# A nanobody against bacterial ribosomal protein uS15

The target was the bacterial small ribosomal subunit protein uS15: MLLKEEKTAVIDANRTHENDTGSPEVQIAILTKRINDLTEHLKVHKNDHHSRRGLLKMVGRRRNLLNYLMKKDIERYRAIIAKLGIRK

The starting nanobody, numbered sequentially along its chain, was: QVQLQESGGGLVQAGGSLRLSCAASGSISDALLLGWYRQAPGKLRELVAAIVDGDTTYYADSVKGRFTISRDNAKNTVYLQMNSLKAEDTAVYYCNALLRPGGTTYDYWGQGTQVTVSS

Co-folded model of the target and the binder:
Amino acid sequence: MLLKEEKTAVIDANRTHENDTGSPEVQIAILTKRINDLTEHLKVHKNDHHSRRGLLKMVGRRRNLLNYLMKKDIERYRAIIAKLGIRK
Amino acid sequence: QVQLQESGGGLVQAGGSLRLSCAASGSISDALLLGWYRQAPGKLRELVAAIVDGDTTYYADSVKGRFTISRDNAKNTVYLQMNSLKAEDTAVYYCNALLRPGGTTYDYWGQGTQVTVSS
């Protein structure tokens, strides 16, 4: 158990961001940045319906990835939540 | 810090109606997104309906014309009126709010309410 957590301390964060396109953590981090950027964009561009639909899709997808990670490995879930400042 | 609590789920016959409510513990008047998602067993959580930026509504194609999302800012509550229910609408329904106080985006979710549509 403790050895497993120590191994997971070497999280997918050791992969370069360009080379690591498949892990849940990378996808969640990318979605988090895109959600934040889009919410700022929409404050100025209120009639951009295409981007609004994109926001709805990204919110759902991020939650699905977070739920997947939480069920698969609670320590990785807790780590990515803390790293990205996702509070809830 | 906002807490969301869904209610109004239950067992209903196909063709019937239900009204879901989502009560928020704080103001949602400034929410960027207020929405309902659903998750059937073994499936991914999917968008059902949303209000974006105050009053523009969006619906999944599978529920258009049958479901209506609305809000009551005075009560800090979001509603989902579900009519002409079908067996494929059976799922846990989750309330979602996206708020950006102070420039930080917060993504709040309720615990969900079960809707079961029997034939």
């Amino acid at each position: 158990m403790l050895l497993k957590e120590e191994k997971t301390a070497v999280i997918d964060a050791n992969r370069t961001h360009e080379n690591d396109t498949g892990s849940p953590e990378v996808q969640i981090a990318i979605l988090t940045k895109r959600i934040n950027d889009l919410t700022e964009h929409l404050k100025v561009h209120k009639n951009d319906h295409h981007s609004r639909r994109g926001l709805l899709k990204m919110v759902g997808r991020r939650r699905n990835l977070l739920n997947y990670l939480m069920k698969k490995d609670i320590e990785r879930y807790r780590a990515i939540i803390a790293k990205l400042g996702i509070r809830k | 810090q906002v807490q969301l609590q869904e209610s109004g789920g239950g067992l209903v016959q196909a063709g019937g109606s239900l009204r879901l409510s989502c009560a928020a513990s704080g103001s949602i008047s400034d929410a960027l997104l207020l929405g309902w998602y659903r998750q059937a067993p073994g499936k991914l959580r999917e968008l059902v309906a949303a209000i974006v930026d105050g009053d523009t509504t969006y619906y999944a194609d599978s529920v258009k014309g049958r479901f209506t999302i609305s809000r009551d800012n005075a009560k800090n509550t979001v509603y989902l009126q579900m009519n002409s229910l079908k067996a494929e609408d059976t799922a846990v329904y989750y309330c979602n709010a996206l708020l950006r106080p102070g420039g930080t985006t917060y993504d709040y979710w309720g615990q969900g309410t079960q809707v079961t549509v029997s034939s």

All structures and binding effects described here were computed, and none was measured.

## CDR2 and CDR3 on the target's helices

The first step was p.Tyr58Asp in CDR2, where the tyrosine had hydrogen-bonded to target His49 and lain against Arg52, Arg53 and Leu56. Taken alone, this variant was predicted to bind more tightly than the start, and it became the working design. Asp58 formed salt bridges with both arginines and still touched Leu56, although binder Asp53 and Thr56 gave up their polar bonds to Arg52. A carboxylate probably suited this basic patch better than a ring.

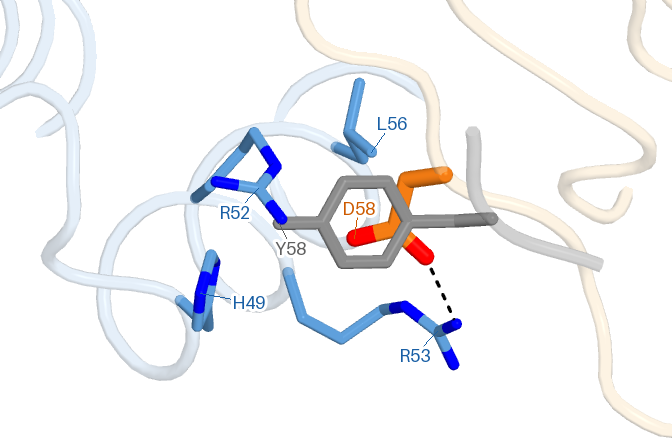
The p.Tyr58Asp site with target His49, Arg52, Arg53 and Leu56, with the old side chain gray, the new one orange and target residues blue. These views use one predicted model apiece and draw its polar contacts as dashes; the text goes by what most predictions agree on, which may be fewer bonds.

Next came p.Arg100Leu in CDR3. The arginine had hydrogen-bonded to target Thr39 and paired with Glu40, while sitting near the like charge of Lys43. Per the model, the replacement probably impaired recognition severely. Leu100 merely rested on Thr39, and binder Asp58 lost its bridge to Arg52. Leaving a charged surface without a polar partner was the likely cost.

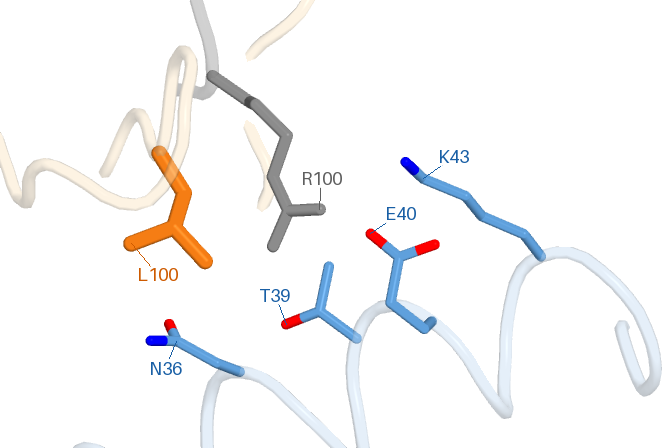
The p.Arg100Leu site with target Asn36, Thr39, Glu40 and Lys43.

Two CDR3 replacements, p.Leu98Val and p.Asp107Met, followed together. Leu98 had only grazed target Ile35, Thr39 and Arg62, whereas Asp107 had a salt bridge with Arg62. The binder bearing both was predicted to engage less tightly than the working design. Val98 made no lasting contact, and Met107 lay against Ile35, Val59 and Arg62. That packing may not have repaid the lost bridge, though the shorter valine could share the blame.

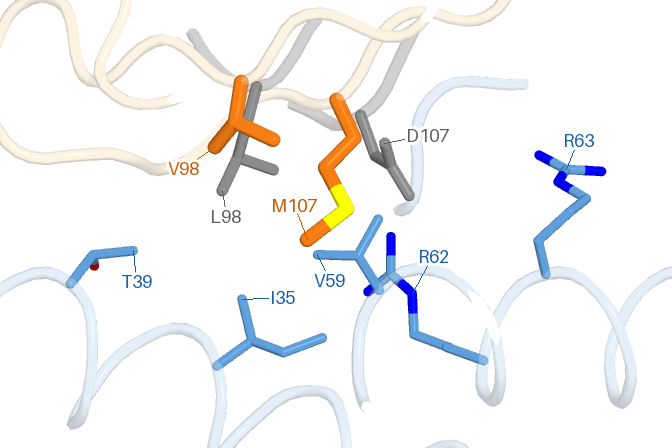
The p.Asp107Met and p.Leu98Val sites with target Ile35, Thr39, Val59, Arg62 and Arg63.

Another step combined p.Asp58Trp with p.Thr104Glu. Asp58 had been bridging target Arg52 and Arg53, while Thr104 in CDR3 just brushed Gly85. The pair probably left the binder binding far less tightly, as no reliable complex was predicted. I suspected the exchange of the carboxylate for a bulky ring, but the two effects could not be separated.

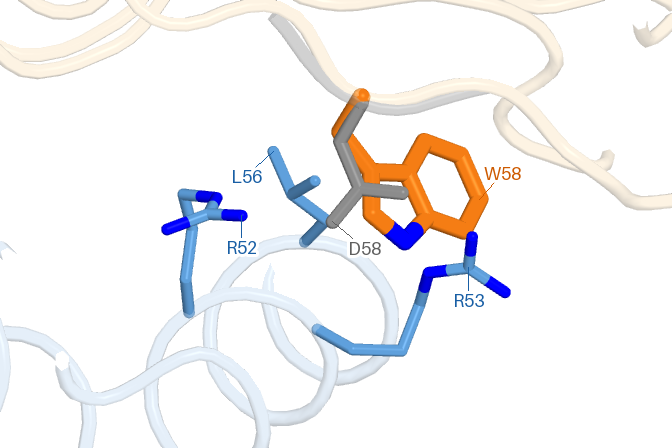
The p.Asp58Trp site with target Arg52, Arg53 and Leu56, the variant overlaid on the earlier design's pose.

## Around the target's Leu56 and Thr39

In CDR2, p.Ala50Leu enlarged a side chain that had sat against target Leu56. Carrying it, the modelled complex appeared far less stable than the working design's, with no dependable placement of the binder. Binder Leu33, Leu47 and Val52 already surrounded Leu56, so there was probably no room for more than a small residue.

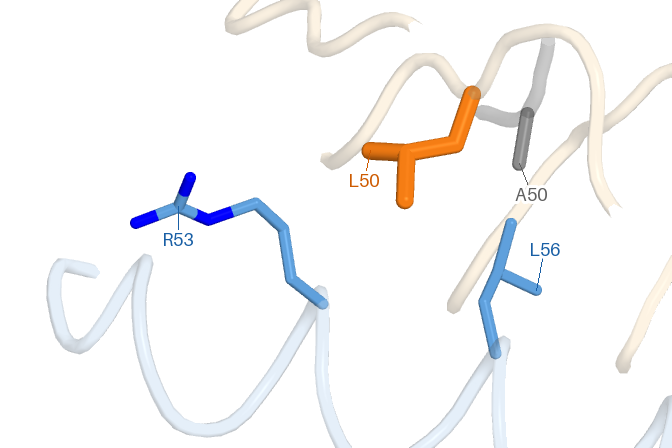
The p.Ala50Leu site with target Arg53 and Leu56.

The replacements p.Leu32Tyr and p.Thr57Trp were then made together. Leu32 in CDR1 had rested on target Thr39, and Thr57 in CDR2 had scarcely reached Arg52. My guess from the prediction was that binding stayed about the same, and the pair was not kept. Tyr32 touched Leu55 as well as Thr39, while Trp57 found no stable partner. Both positions seemed to have room for bulk, without evident benefit.

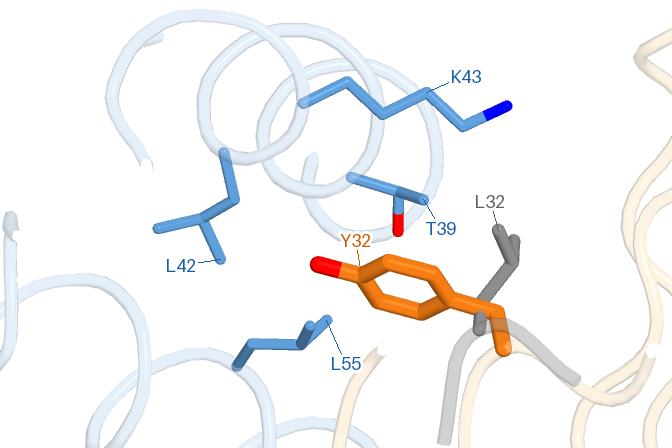
The p.Leu32Tyr site with target Thr39, Leu42, Lys43 and Leu55.

With p.Val52Ile, a methylene group was added to a CDR2 residue lying against target Arg52 and Leu56. On its own, this variant was expected to bind less tightly than the working design. Ile52 kept both contacts, but nearby binder Asp58 lost its salt bridge to Arg52. The extra bulk may have nudged the arginine away.

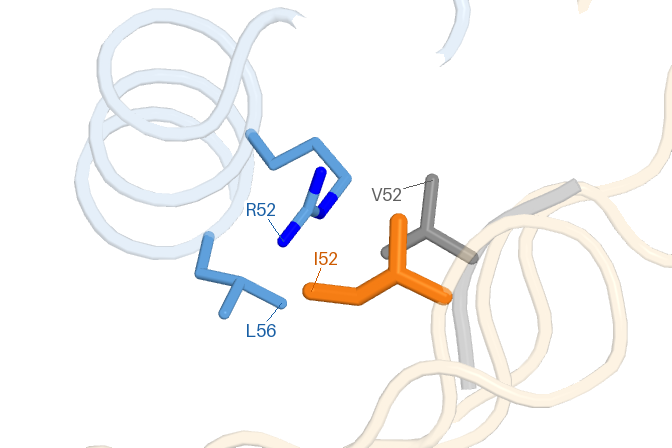
The p.Val52Ile site with target Arg52 and Leu56.

The following step paired p.Leu98Ile with p.Arg100Ser. Leu98 had lightly touched target Ile35, Thr39 and Arg62, and Arg100 had bonded to Thr39 and Glu40. Per the model, the pair probably impaired recognition. Ile98 reached Val59 and Ser100 hydrogen-bonded to Lys43, but the Glu40 bridge was gone, and binder Val52 and Asp58 came away from Leu56. Asp58 also released Arg52. The new contacts apparently did not cover these losses.

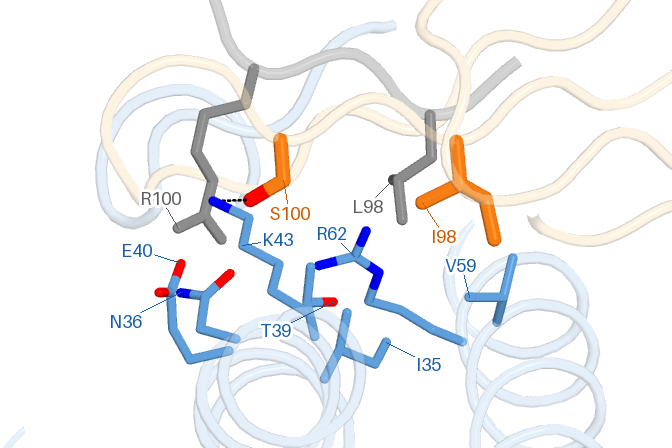
The p.Arg100Ser and p.Leu98Ile sites with target Ile35, Asn36, Thr39, Glu40, Lys43, Val59 and Arg62.

## The target's charged side chains and C-terminal tail

In CDR2, p.Asp53Ala was combined with p.Asp58Trp. Asp53 had paired with target Lys46, and Asp58 with Arg52 and Arg53. The binder bearing both was predicted to engage far less tightly than the working design and had no convincing pose. Removing both acids from a basic surface was a plausible cause, although tryptophan's bulk might also have mattered.

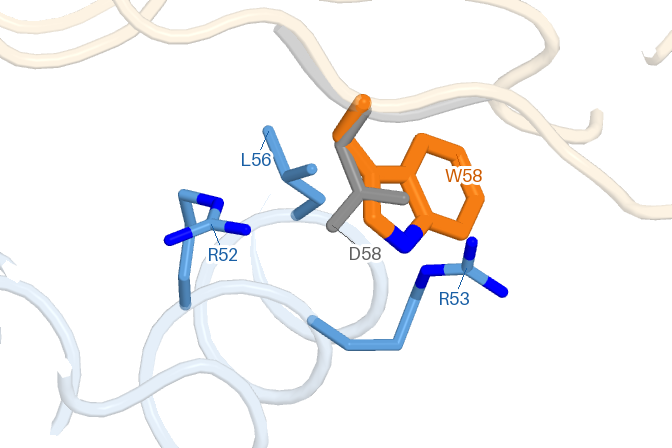
The p.Asp58Trp site with target Arg52, Arg53 and Leu56, the variant superimposed on the earlier design's pose.

Then came p.Arg100Glu with p.Thr105Lys in CDR3. Arg100 had been bonded to target Thr39 and Glu40, close to Lys43, and Thr105 had only skimmed Asn36 and Gly85. By the prediction, the pair probably left the binder binding much more tightly, and this became the working design.

Glu100 now bridged to target Lys43, while Lys105 took over Glu40 and lay along Asn36 and Thr39. Each still had a like charge nearby, but both target charges now had partners, which probably explained the gain. The loop also settled against the target's tail: binder Tyr106 met Lys88, Tyr108 met Arg87, and Asp107 made a main-chain hydrogen bond with Ile86. Binder Asp53 let go of Lys46. Neither replacement could be credited separately.

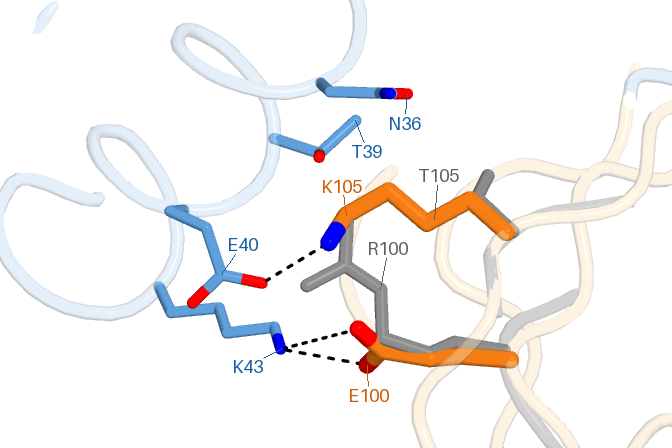
The p.Thr105Lys and p.Arg100Glu sites with target Asn36, Thr39, Glu40 and Lys43.

The next replacement, p.Tyr106Asn, removed a CDR3 ring that had lain across target Gly85, Arg87 and Lys88. Carrying it, the complex appeared far less stable than the working design's in the prediction, which gave no trustworthy pose. Asparagine was probably too small to supply the broad face on which the tail had rested.

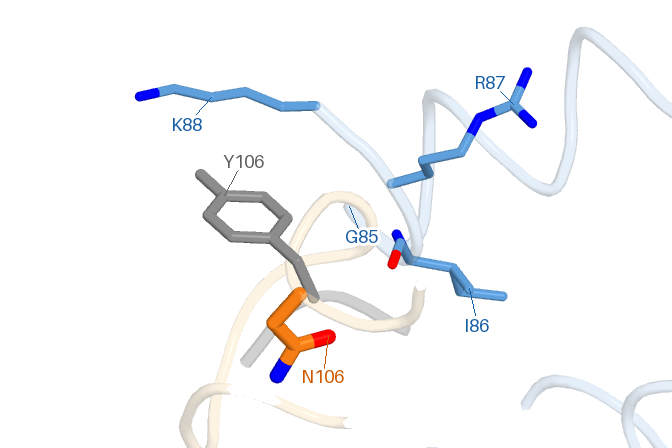
The p.Tyr106Asn site with target Gly85, Ile86, Arg87 and Lys88, the variant laid over the earlier design's pose.

A further step joined p.Asp53Tyr to p.Tyr106Gln. Asp53 by then only grazed target Leu42, Lys43 and Lys46, while Tyr106 supported the tail. My reading of the prediction was that the pair greatly weakened binding, since the binder could not be placed with confidence. Losing the ring at 106 could have sufficed, leaving the effect of Tyr53 unknown.

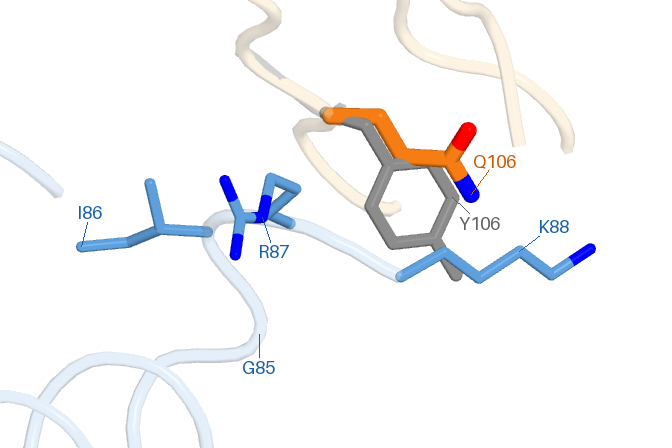
The p.Tyr106Gln site with target Gly85, Ile86, Arg87 and Lys88, the variant overlaid on the earlier design's pose.

With p.Asp58Asn, the residue bridging target Arg52 and Arg53 and touching Leu56 kept its shape but became neutral. Taken alone, the variant was predicted to bind far less tightly than the working design, and no reliable pose emerged. Because so little else changed, this was good evidence that the charge itself mattered.

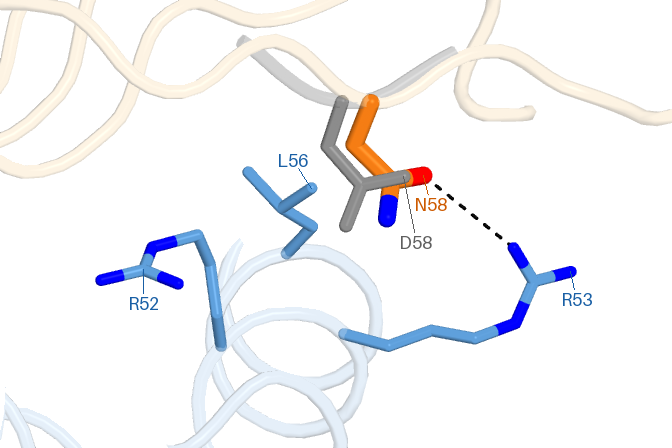
The p.Asp58Asn site with target Arg52, Arg53 and Leu56.

The replacement p.Tyr106Asn was then tried with p.Asp53Asn. Tyr106 had covered target Gly85, Arg87 and Lys88, and Asp53 had sat loosely by Leu42, Lys43 and Lys46. Per the model, the pair probably impaired recognition, though less severely than p.Tyr106Asn alone. Asn106 held no persistent contact, and binder Lys105 slipped off Asn36 and Thr39. Asn53 hydrogen-bonded to the main chain of Leu42, which may have partly offset the missing ring.

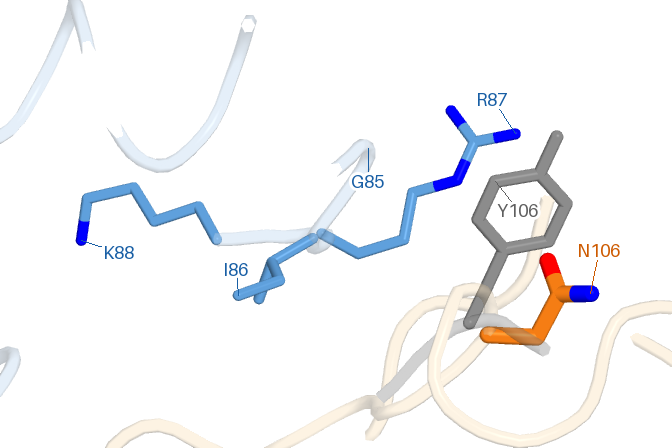
The p.Tyr106Asn site with target Gly85, Ile86, Arg87 and Lys88.

## The CDR loops from target Asn36 to Lys88

Two CDR3 side chains were shortened by p.Lys105Ala and p.Asp107Ser. Lys105 had run past target Asn36 and Thr39 to pair with Glu40, and Asp107 had bonded to Arg62 and the Ile86 main chain. The binder bearing both was expected to engage far less tightly than the working design. The new residues made only glancing contacts, and binder Tyr106 lost Lys88. Removing both salt bridges probably loosened the loop.

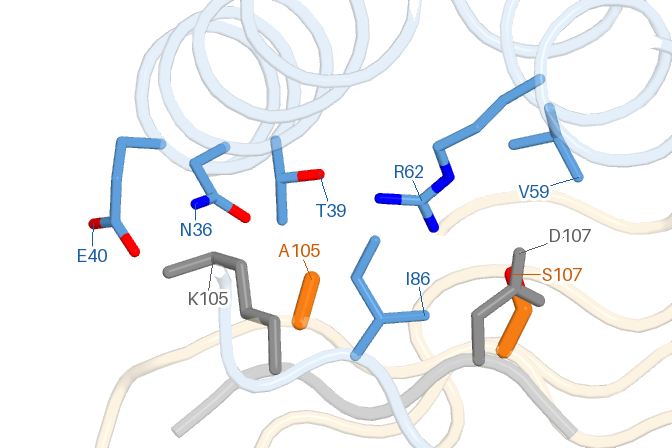
The p.Lys105Ala and p.Asp107Ser sites with target Asn36, Thr39, Glu40, Val59, Arg62 and Ile86.

Next, p.Leu32Phe accompanied p.Tyr106Lys. Leu32 had touched target Thr39, and Tyr106 had spanned Gly85, Arg87 and Lys88. In the model, the pair probably left the binder binding much less tightly. Phe32 extended to Leu42 and Leu55, but Lys106 touched only Lys88, and binder Glu100 lost its bridge to Lys43. A positive charge in place of the ring, beside a basic tail, seemed the likelier cause, though Phe32 could have contributed.

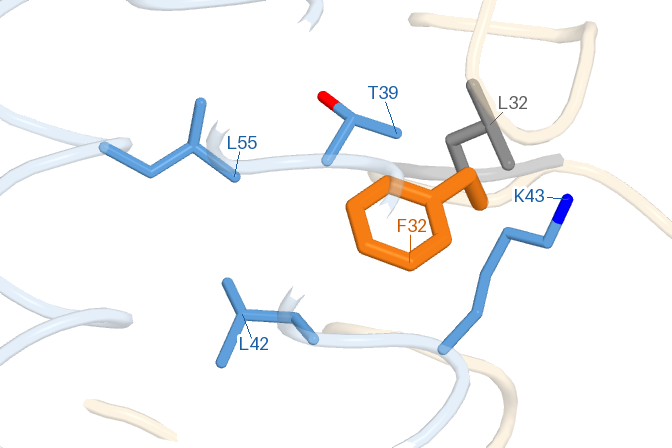
The p.Leu32Phe site with target Thr39, Leu42, Lys43 and Leu55.

The single replacement p.Lys105Asn changed the residue that had paired with target Glu40 and lain on Asn36 and Thr39. Carrying it, the computed complex appeared less stable than the working design's. Asn105 hydrogen-bonded to Asn36 but no longer held Glu40, while binder Tyr106 lost Lys88 and Asp107 lost Ile86. Lysine's reach and charge thus seemed to help seat the neighboring residues too.

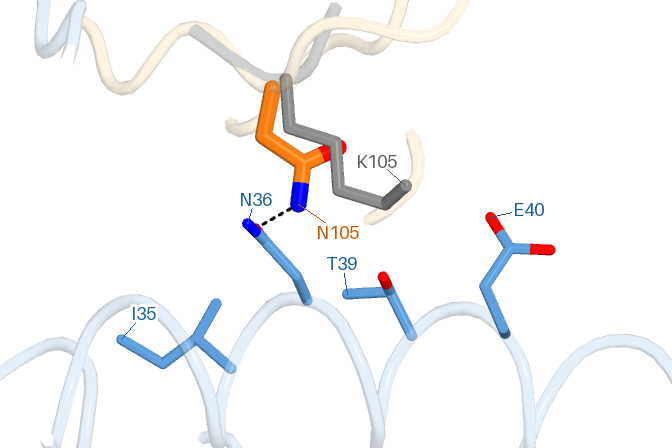
The p.Lys105Asn site with target Ile35, Asn36, Thr39 and Glu40.

Another step combined p.Tyr59Trp in CDR2 with p.Asp107Asn. Tyr59 had hydrogen-bonded through its main chain to target Arg53, and Asp107 had held Arg62 and Ile86. My guess from the prediction, which offered no credible pose, was that the pair sharply weakened binding. Neutralizing the partner of Arg62 was a reasonable suspect, but the larger ring at 59 could not be excluded.

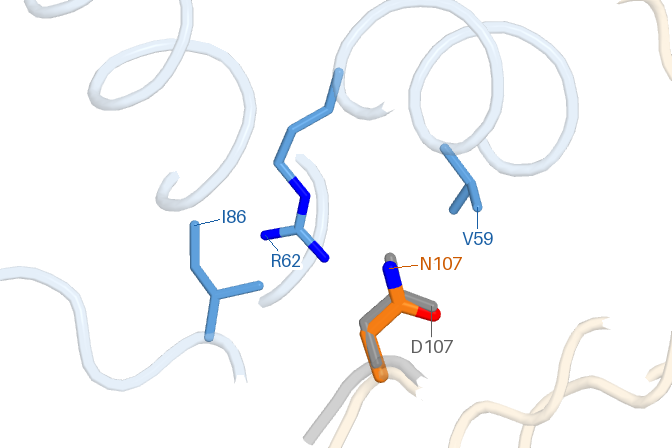
The p.Asp107Asn site with target Val59, Arg62 and Ile86, the variant superimposed on the earlier design's pose.

Back in CDR2, p.Asp58Phe put a ring where the aspartate had bridged target Arg52 and Arg53 and touched Leu56. By itself, this variant was predicted to bind far less tightly than the working design, with no well-defined complex. Lost charge was again the likely reason. The starting tyrosine had supported a pose, perhaps helped by its hydrogen bond to His49, so an aromatic ring was not intolerable in every setting.

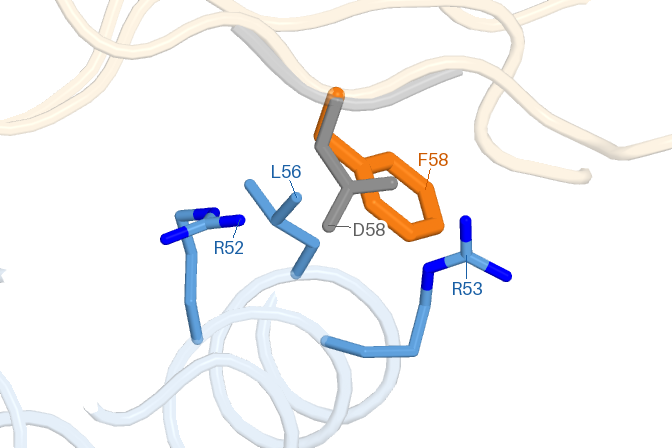
The p.Asp58Phe site with target Arg52, Arg53 and Leu56, the variant laid over the earlier design's pose.

## The interface as a whole

The best design carried p.Tyr58Asp, p.Arg100Glu and p.Thr105Lys. Its modelled interface was confident, and it was predicted to bind far more tightly than the start.

Its sequence was: QVQLQESGGGLVQAGGSLRLSCAASGSISDALLLGWYRQAPGKLRELVAAIVDGDTTDYADSVKGRFTISRDNAKNTVYLQMNSLKAEDTAVYYCNALLEPGGTKYDYWGQGTQVTVSS

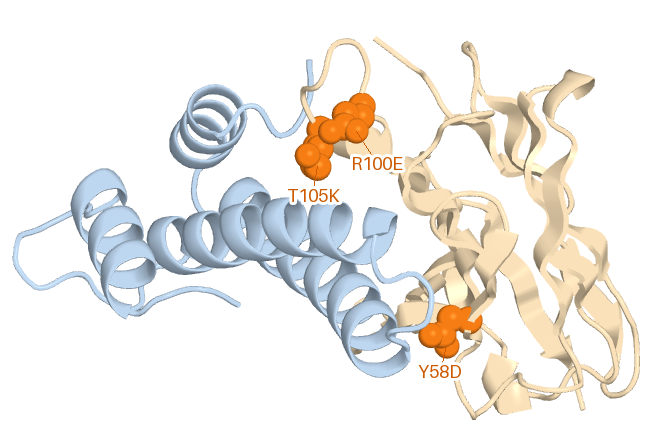
The whole final complex, with the target pale blue, the binder pale orange and the side chains that differ from the start as orange spheres.

The predictions favored a binder that matched the target's charges one by one. That meant aspartate at binder position 58 for target Arg52 and Arg53, and glutamate at 100 together with lysine at 105 for Lys43 and Glu40. They also favored keeping aspartate at 107 for Arg62, although it was only ever changed alongside another residue, and tyrosine at 106 as a broad surface for the target's tail.

Around target Leu56, the predictions favored the existing compact hydrophobic residues, binder Ala50 and Val52. Framework Tyr37, Leu44, Arg45, Leu47 and Trp109 also lined that helix, but were never varied. The changes to avoid were enlarging 50 or 52, removing the charges at 58, 105 or 107, putting leucine at 100, and trading the ring at 106 for an amide or lysine. Extra bulk at 32 and 57, tried together, brought no predicted gain.